# Mutating a nanobody against a bacterial DUF4325 protein

The target, a bacterial DUF4325 domain-containing protein (possibly just one domain of it): MGQKTISIFDVVGGKAAVSTEDGERLFETISAFLEKDFDVVLDFANIETLITTFLNAAIGQLYSKYDSPFLRKHLRVRGLQPEDRDRMIKTIERAKEYFKDKENTEKDIREAFDDE

The starting nanobody: QVQLQESGGGLVMTGGSLRLSCAVSGRALSLFSIAWFRQAPGKEREFVSGMDWDTGSTYSADSVKDRFTISRDKTKNTVYLQMNSLKPEDTAVYYCAALLFGDLGDLPREEYYLYWGQGTQVTVSS

The two are predicted to dock like this:
């Protein structure tokens, strides 16, 4: 029910969201709030450089823990520069496909070995 | 990239009907909600009606919910706003917009919308 706003600028300590380390830190912060039943607003104000490496670590990785309907309901995004919007969407799309494909492969392996 | 293009605006008499269309192009539409906003001269832009693209669930402002219906056609990638019993107060530029994530309660929150159309004029005359 409650809502938490995460400033990406504060998480990365500046204008550049470019490292896996910062991405992992953001991922952990988002996850912690989601596990406490908060909705999470990702505020990209003042970010001048935003690259796929960071987004995969921070946002893409969420699809390994949560399904798409859950994330869709509980995340919000604001403050993205126009050139970064498509990059965000592609990151999400690729993460959904990757983890859905990985899950189907694991299910197929389990079913192939399950004689019971 | 998501692109939005409104059409269907025009001049209509009080009590008449009009259907607006929002052609949506782009990828990953299942991540978005699509909504209509409107702005009358000298007024702030206000939420009208919106829907979750994937589920089809809708939410409309109280002032229009008995008269306006939002719908979509996934095969045409188009969202519609059916406006009935139009009043002079409905005169405005109508905008289609796309919101990434969120639920129906977020639809009135203009700051969450990443993509906006250019708008279409609706004029309701006495």
């Amino acid at each position: 029910m409650g809502q938490k706003t995460i400033s990406i600028f504060d998480v990365v300590g500046g204008k550049a969201a470019v490292s896996t380390e910062d991405g992992e830190r953001l991922f952990e912060t988002i996850s912690a709030f989601l596990e406490k039943d908060f909705d999470v607003v990702l505020d990209f104000a003042n970010i001048e450089t935003l690259i796929t490496t960071f987004l995969n670590a921070a946002i893409g990785q969420l699809y390994s823990k949560y399904d798409s309907p859950f994330l869709r309901k509980h995340l919000r995004v604001r403050g993205l520069q126009p050139e970064d919007r498509d990059r965000m969407i592609k990151t999400i799309e690729r993460a959904k496909e990757y983890f859905k494909d990985k899950e189907n492969t694991e299910k197929d392996i389990r079913e192939a070995f399950d004689d019971e | 990239q998501v692109q939005l293009q409104e059409s269907g605006g025009g001049l209509v008499m009080t009590g008449g009907s009009l259907r607006l269309s929002c052609a949506v192009s782009g990828r990953a539409l299942s991540l978005f909600s699509i909504a209509w906003f409107r702005q009358a001269p000298g007024k702030e832009r206000e939420f009208v009606s919106g829907m979750d693209w994937d589920t089809g669930s809708t939410y409309s402002a109280d002032s229009v919910k008995d008269r306006f219906t939002i719908s979509r056609d996934k095969t045409k990638n188009t969202v519609y706003l059916q406006m009935n019993s139009l009043k002079p107060e409905d005169t405005a530029v109508y905008y289609c917009a796309a919101l990434l994530f969120g639920d129906l309660g977020d639809l009135p929150r203009e700051e969450y919308y990443l993509y906006w159309g250019q708008g279409t004029q609706v004029t309701v005359s006495s």

The site spanned helices and strands. The target's helices presented Arg72, Arg85, Asp86 and Glu93 alongside the hydrophobic Ile89 and Ile92, while its strands contributed Val41 and the stretch from Leu75 to Arg78. The nanobody met this surface mostly through CDR1 and CDR3, with CDR2 reaching target Arg72.

Every structure and binding change here came from computation, and none was measured. Residues are numbered sequentially along each chain, not by an antibody scheme. Each variant was built on the best design so far, the incumbent, and compared with it.

## Leu114Ala

Binder Leu114, in CDR3, made a backbone hydrogen bond to target Arg85. Assessed for binding, the Leu114Ala variant was predicted to hold the target far less strongly than the incumbent.

No reliable pose emerged. Alanine can make the same backbone bond, so the loss suggests that leucine's bulk mattered, perhaps by supporting the loop.

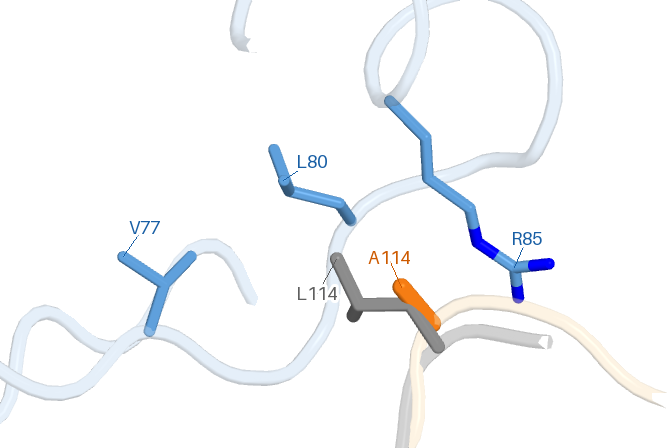
Leu114Ala near target Val77, Leu80 and Arg85, with the old side chain gray, the new one orange and target residues blue. Throughout, dashed lines are the polar contacts of just the one model drawn; the text counts only contacts that most of the models share.

## Phe32Tyr

In CDR1, Phe32 packed against target Ile89 and hydrogen-bonded to Arg72 through its backbone. My read on the prediction for Phe32Tyr: probably a loss in affinity.

The variant could not be placed with confidence. Tyrosine adds only a hydroxyl, which may have been hard to accommodate in a snug, nonpolar spot.

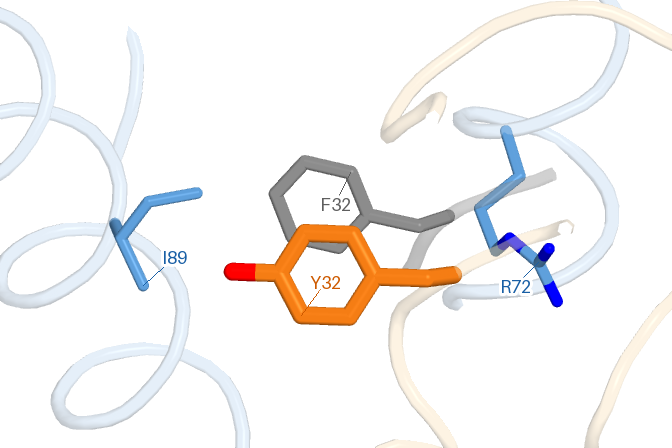
Phe32Tyr with target Arg72 and Ile89.

## Leu114Lys

This mutation put a long, positive side chain at Leu114, whose backbone bonded to target Arg85. With Leu114Lys in place, the nanobody was predicted to bind far more loosely.

The pose was again uncertain. Repulsion from Arg85 is possible, but neutral alanine also lost heavily, so the simpler inference is that both removed useful hydrophobic bulk.

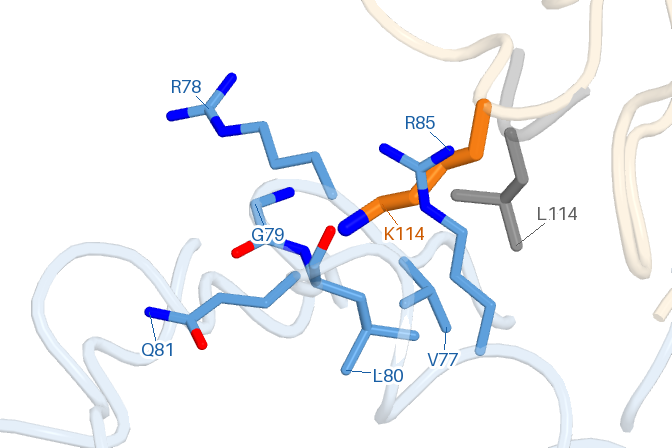
Leu114Lys, laid onto the earlier design's pose, near target Val77, Arg78, Leu80 and Arg85.

## Ala28Asn

Ala28, in CDR1, only grazed target Ile89 and Glu93. In the model, Ala28Asn seemed to diminish affinity.

There was no trustworthy pose to inspect. A polar amide may have been a poor neighbor for Ile89, which offers no side-chain hydrogen bonds in return for the water it displaces.

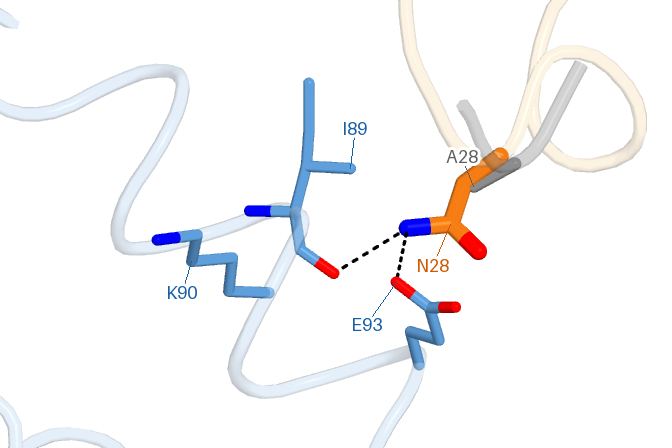
Ala28Asn beside target Ile89, Lys90 and Glu93.

## Asp52Arg

Asp52, in CDR2, formed a salt bridge with target Arg72, and this mutation reversed its charge. The computed verdict on Asp52Arg: a far better binder, and the new incumbent.

Arg52 packed against Arg72 despite their like charges, while binder Asp54 took up a salt bridge and packing with that same arginine. Binder Arg27 also reached Ile89, though Leu31's backbone bond to Arg72 and Asp103's salt bridge to Arg76 were lost. Arginines can stack their flat ends, especially with an acid nearby to offset the charge. That may have happened here, although the contacts alone don't explain so large a gain.

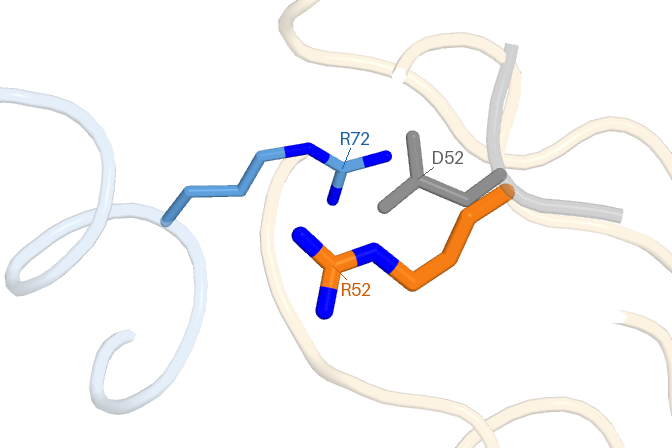
Asp52Arg next to target Arg72.

## Leu99Glu

Leu99, in CDR3, had no lasting contact with the target. Provided Leu99Glu was present, the binder's hold was expected to loosen greatly.

Glu99 did pack against and form a salt bridge with target Arg76, and binder Glu111 paired with Arg78. However, Ser30's backbone bond and Asp54's packing with Arg72 disappeared, as did Gln1's packing on Asp86. Leucine may have been shaping the loop, a job the new salt bridges could not replace.

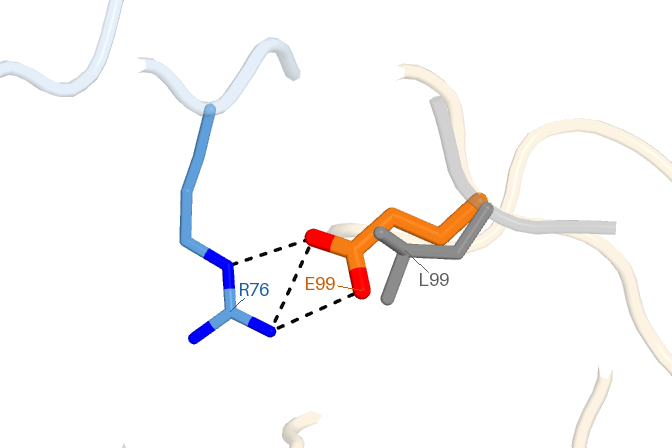
Leu99Glu with target Arg76.

## Phe32Met

Phe32 still lay against target Ile89, its backbone bonded to Arg72. When binding was computed for Phe32Met, the variant held the target far less strongly than the incumbent.

Met32 kept both interactions. Elsewhere, binder Tyr112 gained a hydrogen bond to target Gln3, and Asp54 stopped packing on Arg72. These small shifts hardly account for the drop; perhaps a flexible chain could not brace the loops as a rigid ring did.

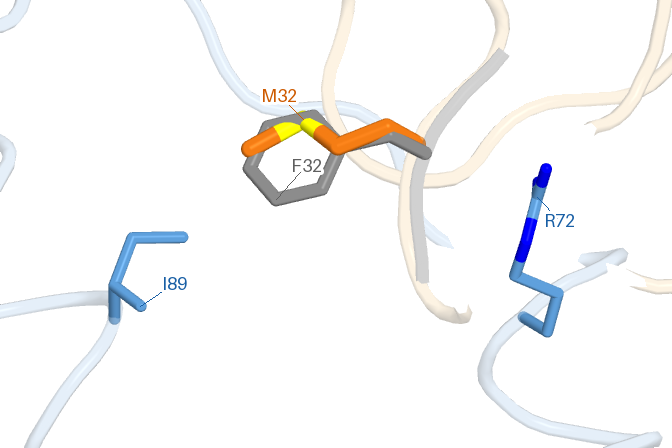
Phe32Met with target Arg72 and Ile89.

## Ala28Ile

In the incumbent, binder Ala28 rested against target Glu93. My read on the modelled Ala28Ile variant: probably a gain in affinity. It became the incumbent, carrying Arg52 with it.

Ile28 packed on Ile89 and Ile92 as well as Glu93. Binder Leu31 left Ile92 to pack on Arg72 and regain its backbone bond there, while Arg27 gave up Ile89. A branched hydrocarbon plausibly covered this hydrophobic patch better than alanine, which would also fit the loss with polar asparagine.

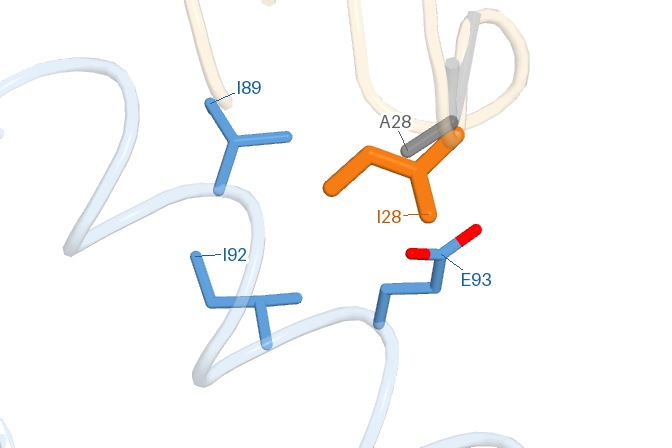
Ala28Ile with target Ile89, Ile92 and Glu93.

## Leu99Glu again

Leu99 still made no consistent target contact when the same mutation was tried alongside Ile28. Once Leu99Glu was introduced, the nanobody was predicted to bind far more loosely.

This time no dependable pose was found. Large losses on both backgrounds support the idea that leucine had a structural role, or that a charge was poorly tolerated there.

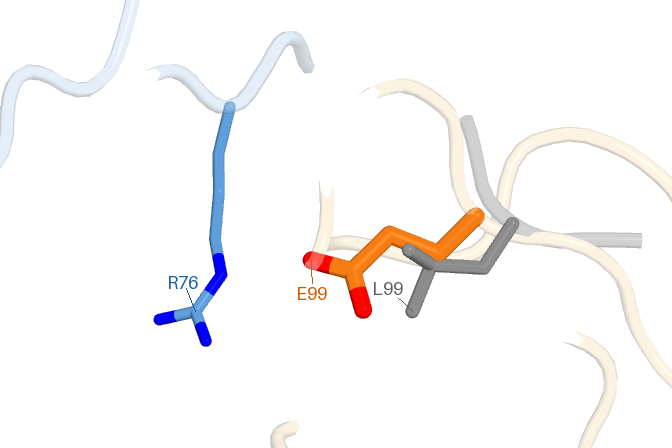
Leu99Glu on the Ile28 background, near target Arg76.

## Ser33Trp

Ser33, in CDR1, just brushed target Arg72. Ser33Trp seemed to diminish predicted affinity sharply.

The model settled on no clear pose. Tryptophan can stack on arginine, but several binder residues already surrounded Arg72, and there was probably no room for so large a ring.

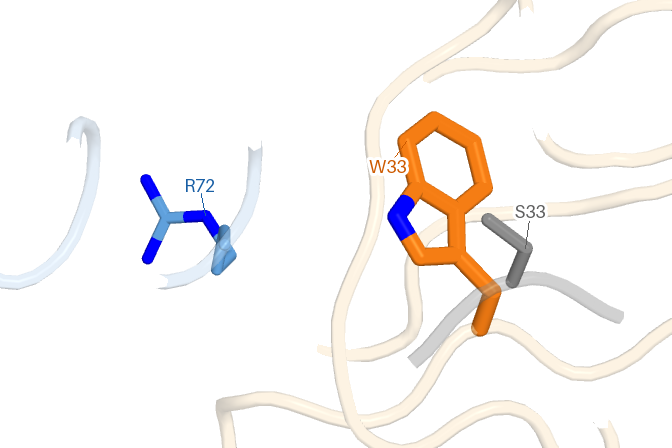
Ser33Trp beside target Arg72.

## Tyr115Glu

Tyr115, in CDR3, packed on target Arg85 and Ile89 and hydrogen-bonded to Asp86 and the backbone of Arg85. The forecast for Tyr115Glu: essentially no change in binding, so the incumbent kept its tyrosine.

Glu115 traded those contacts for a salt bridge with Arg85. Binder Leu100 also lost its packing on Ile89, and Leu114 its packing on Arg85. The charge pair apparently made up for what was lost, and no more.

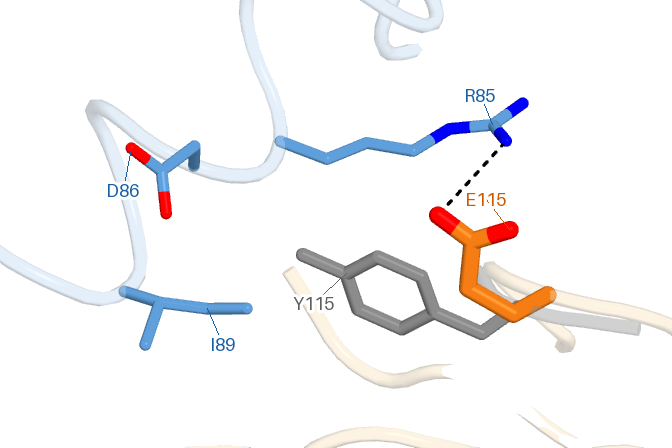
Tyr115Glu with target Arg85, Asp86 and Ile89.

## Asp54Glu

Asp54, in CDR2, packed against target Arg72 and formed a salt bridge with it. With Asp54Glu present, the binder's hold was expected to loosen.

Glu54 found no stable partner on the target, and the backbone bonds from binder Ser30, Leu31 and Phe32 to Arg72 vanished too. The charge was unchanged, so reach was the likely problem: the shorter acid may have held Arg72 where CDR1 could bond to it.

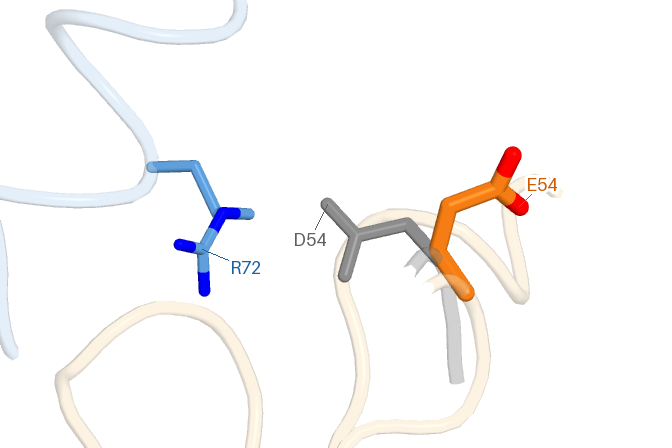
Asp54Glu near target Arg72.

## Ser30Ala

Ser30, in CDR1, hydrogen-bonded to target Arg72 through its backbone. Assessed for binding, Ser30Ala was predicted to hold less strongly than the incumbent.

Ala30 kept that bond and no other contact changed, so the interface offers no explanation. The serine hydroxyl may have helped stabilize the loop itself.

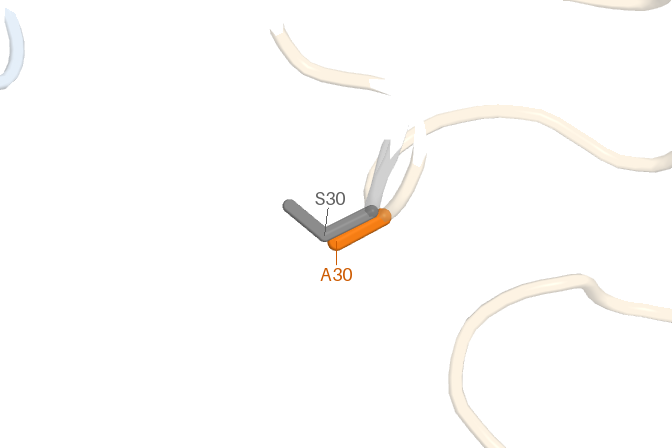
Ser30Ala, with no target residue close enough to be drawn.

## Leu31Asp

Leu31, in CDR1, packed on target Arg72 and made a backbone hydrogen bond to it. My read on the prediction for Leu31Asp: probably a gain in affinity. It joined Arg52 and Ile28 in the new incumbent.

Asp31 gave up the Arg72 contacts and formed a salt bridge with target Lys96, while binder Tyr115 added a hydrogen bond to the backbone of Asp86. With Ile28 already covering Ile92, position 31 may have been free to serve better as a partner for the lysine.

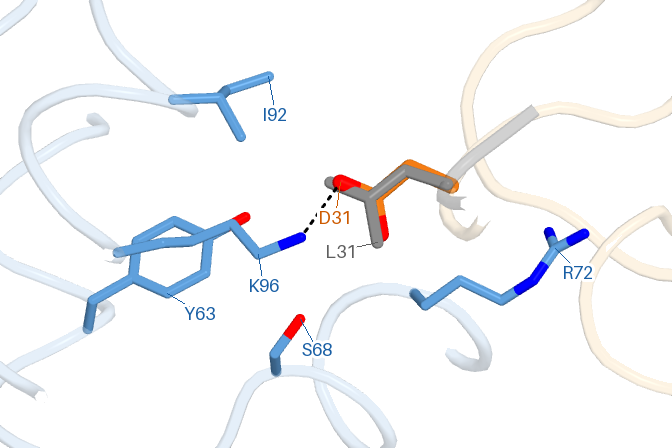
Leu31Asp among target Tyr63, Ser68, Arg72, Ile92 and Lys96.

## Phe32Leu

Phe32 retained its packing on target Ile89 and its backbone bond to Arg72. The computed result for Phe32Leu: a far worse binder.

Leu32 only skimmed Ile89 and lacked the bond to Arg72, and binder Tyr112 came away from target Val41. As with methionine, being hydrophobic was evidently not enough, which points to the size and flat shape of the ring.

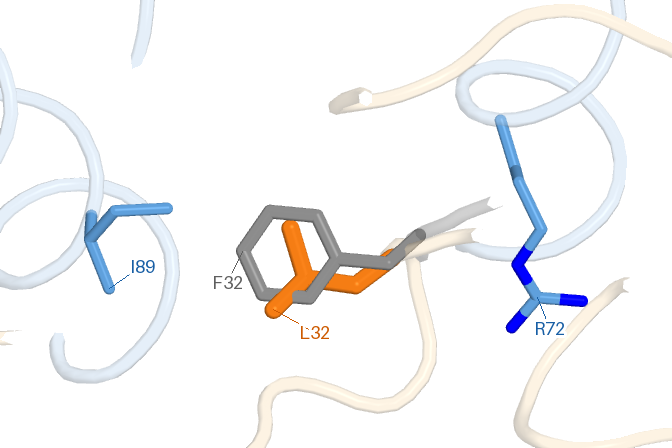
Phe32Leu with target Arg72 and Ile89.

## Phe32Tyr again

Tyrosine was now tried alongside Ile28, Asp31 and Arg52, where Phe32 still touched target Ile89 and Arg72. In the model, Phe32Tyr seemed to diminish affinity greatly.

Tyr32 made only glancing contact with Ile89 and lost the backbone bond to Arg72. Binder Phe101 picked up target Leu71, but Gly102 lost its backbone pairing with Leu75, Asp54 its packing on Arg72, and Leu114 its packing on Arg85. The hydroxyl may have displaced the ring and disturbed the neighboring loops, consistent with tyrosine's earlier loss.

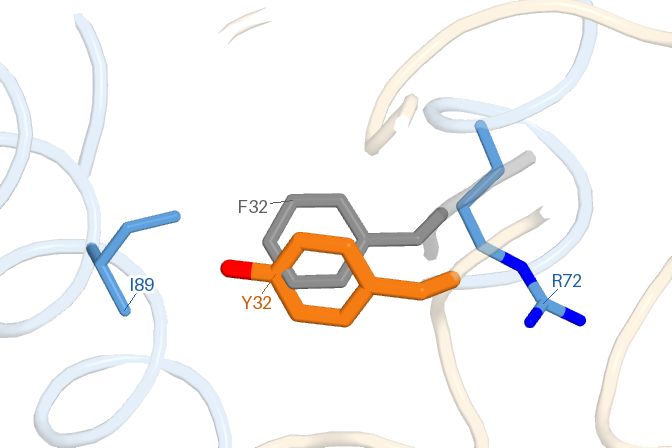
Phe32Tyr on the later background, with target Arg72 and Ile89.

## The final design

The best design overall was Ala28Ile/Leu31Asp/Asp52Arg. It had a confidently modelled interface and was predicted to bind far better than the starting nanobody.

Its sequence: QVQLQESGGGLVMTGGSLRLSCAVSGRILSDFSIAWFRQAPGKEREFVSGMRWDTGSTYSADSVKDRFTISRDKTKNTVYLQMNSLKPEDTAVYYCAALLFGDLGDLPREEYYLYWGQGTQVTVSS

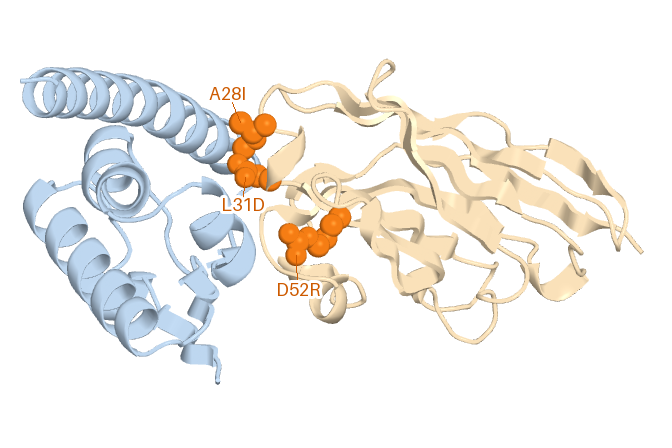
The whole final complex, with the target pale blue, the binder pale orange and the side chains that differ from the start as orange spheres.

## What this target wants from a binder

The predictions favor a binder built around target Arg72. That means arginine at binder position 52 to pack against it, a short aspartate at 54 to pair with it, and backbone bonds from Ser30, Phe32 and Gly102. Position 33 should stay small, as its serine also hydrogen-bonded to Arg72 in the final model. Serine was preferred to alanine at 30.

On the target's Ile89 and Ile92 patch, they favor hydrophobic side chains of the right shape: isoleucine at binder position 28 and phenylalanine at 32, where tyrosine, methionine and leucine all lost ground. Nearby, aspartate at 31 suited target Lys96. Binder Leu100 and Phe101 also covered the patch, Arg27 paired with target Glu93, and Asp106 and Tyr112 engaged the strand at Arg76, though none of these was mutated.

In CDR3, the predictions favor keeping leucine at 99 and at 114, which finally packed on target Leu80 and Arg85. Position 115 accepted either tyrosine or glutamate. They argue against a polar amide at 28, a bulky ring at 33, a longer acid at 54, and giving up Leu99 for a salt bridge. Charge pairing alone was an unreliable guide here, since the largest predicted gain came from placing one arginine beside another.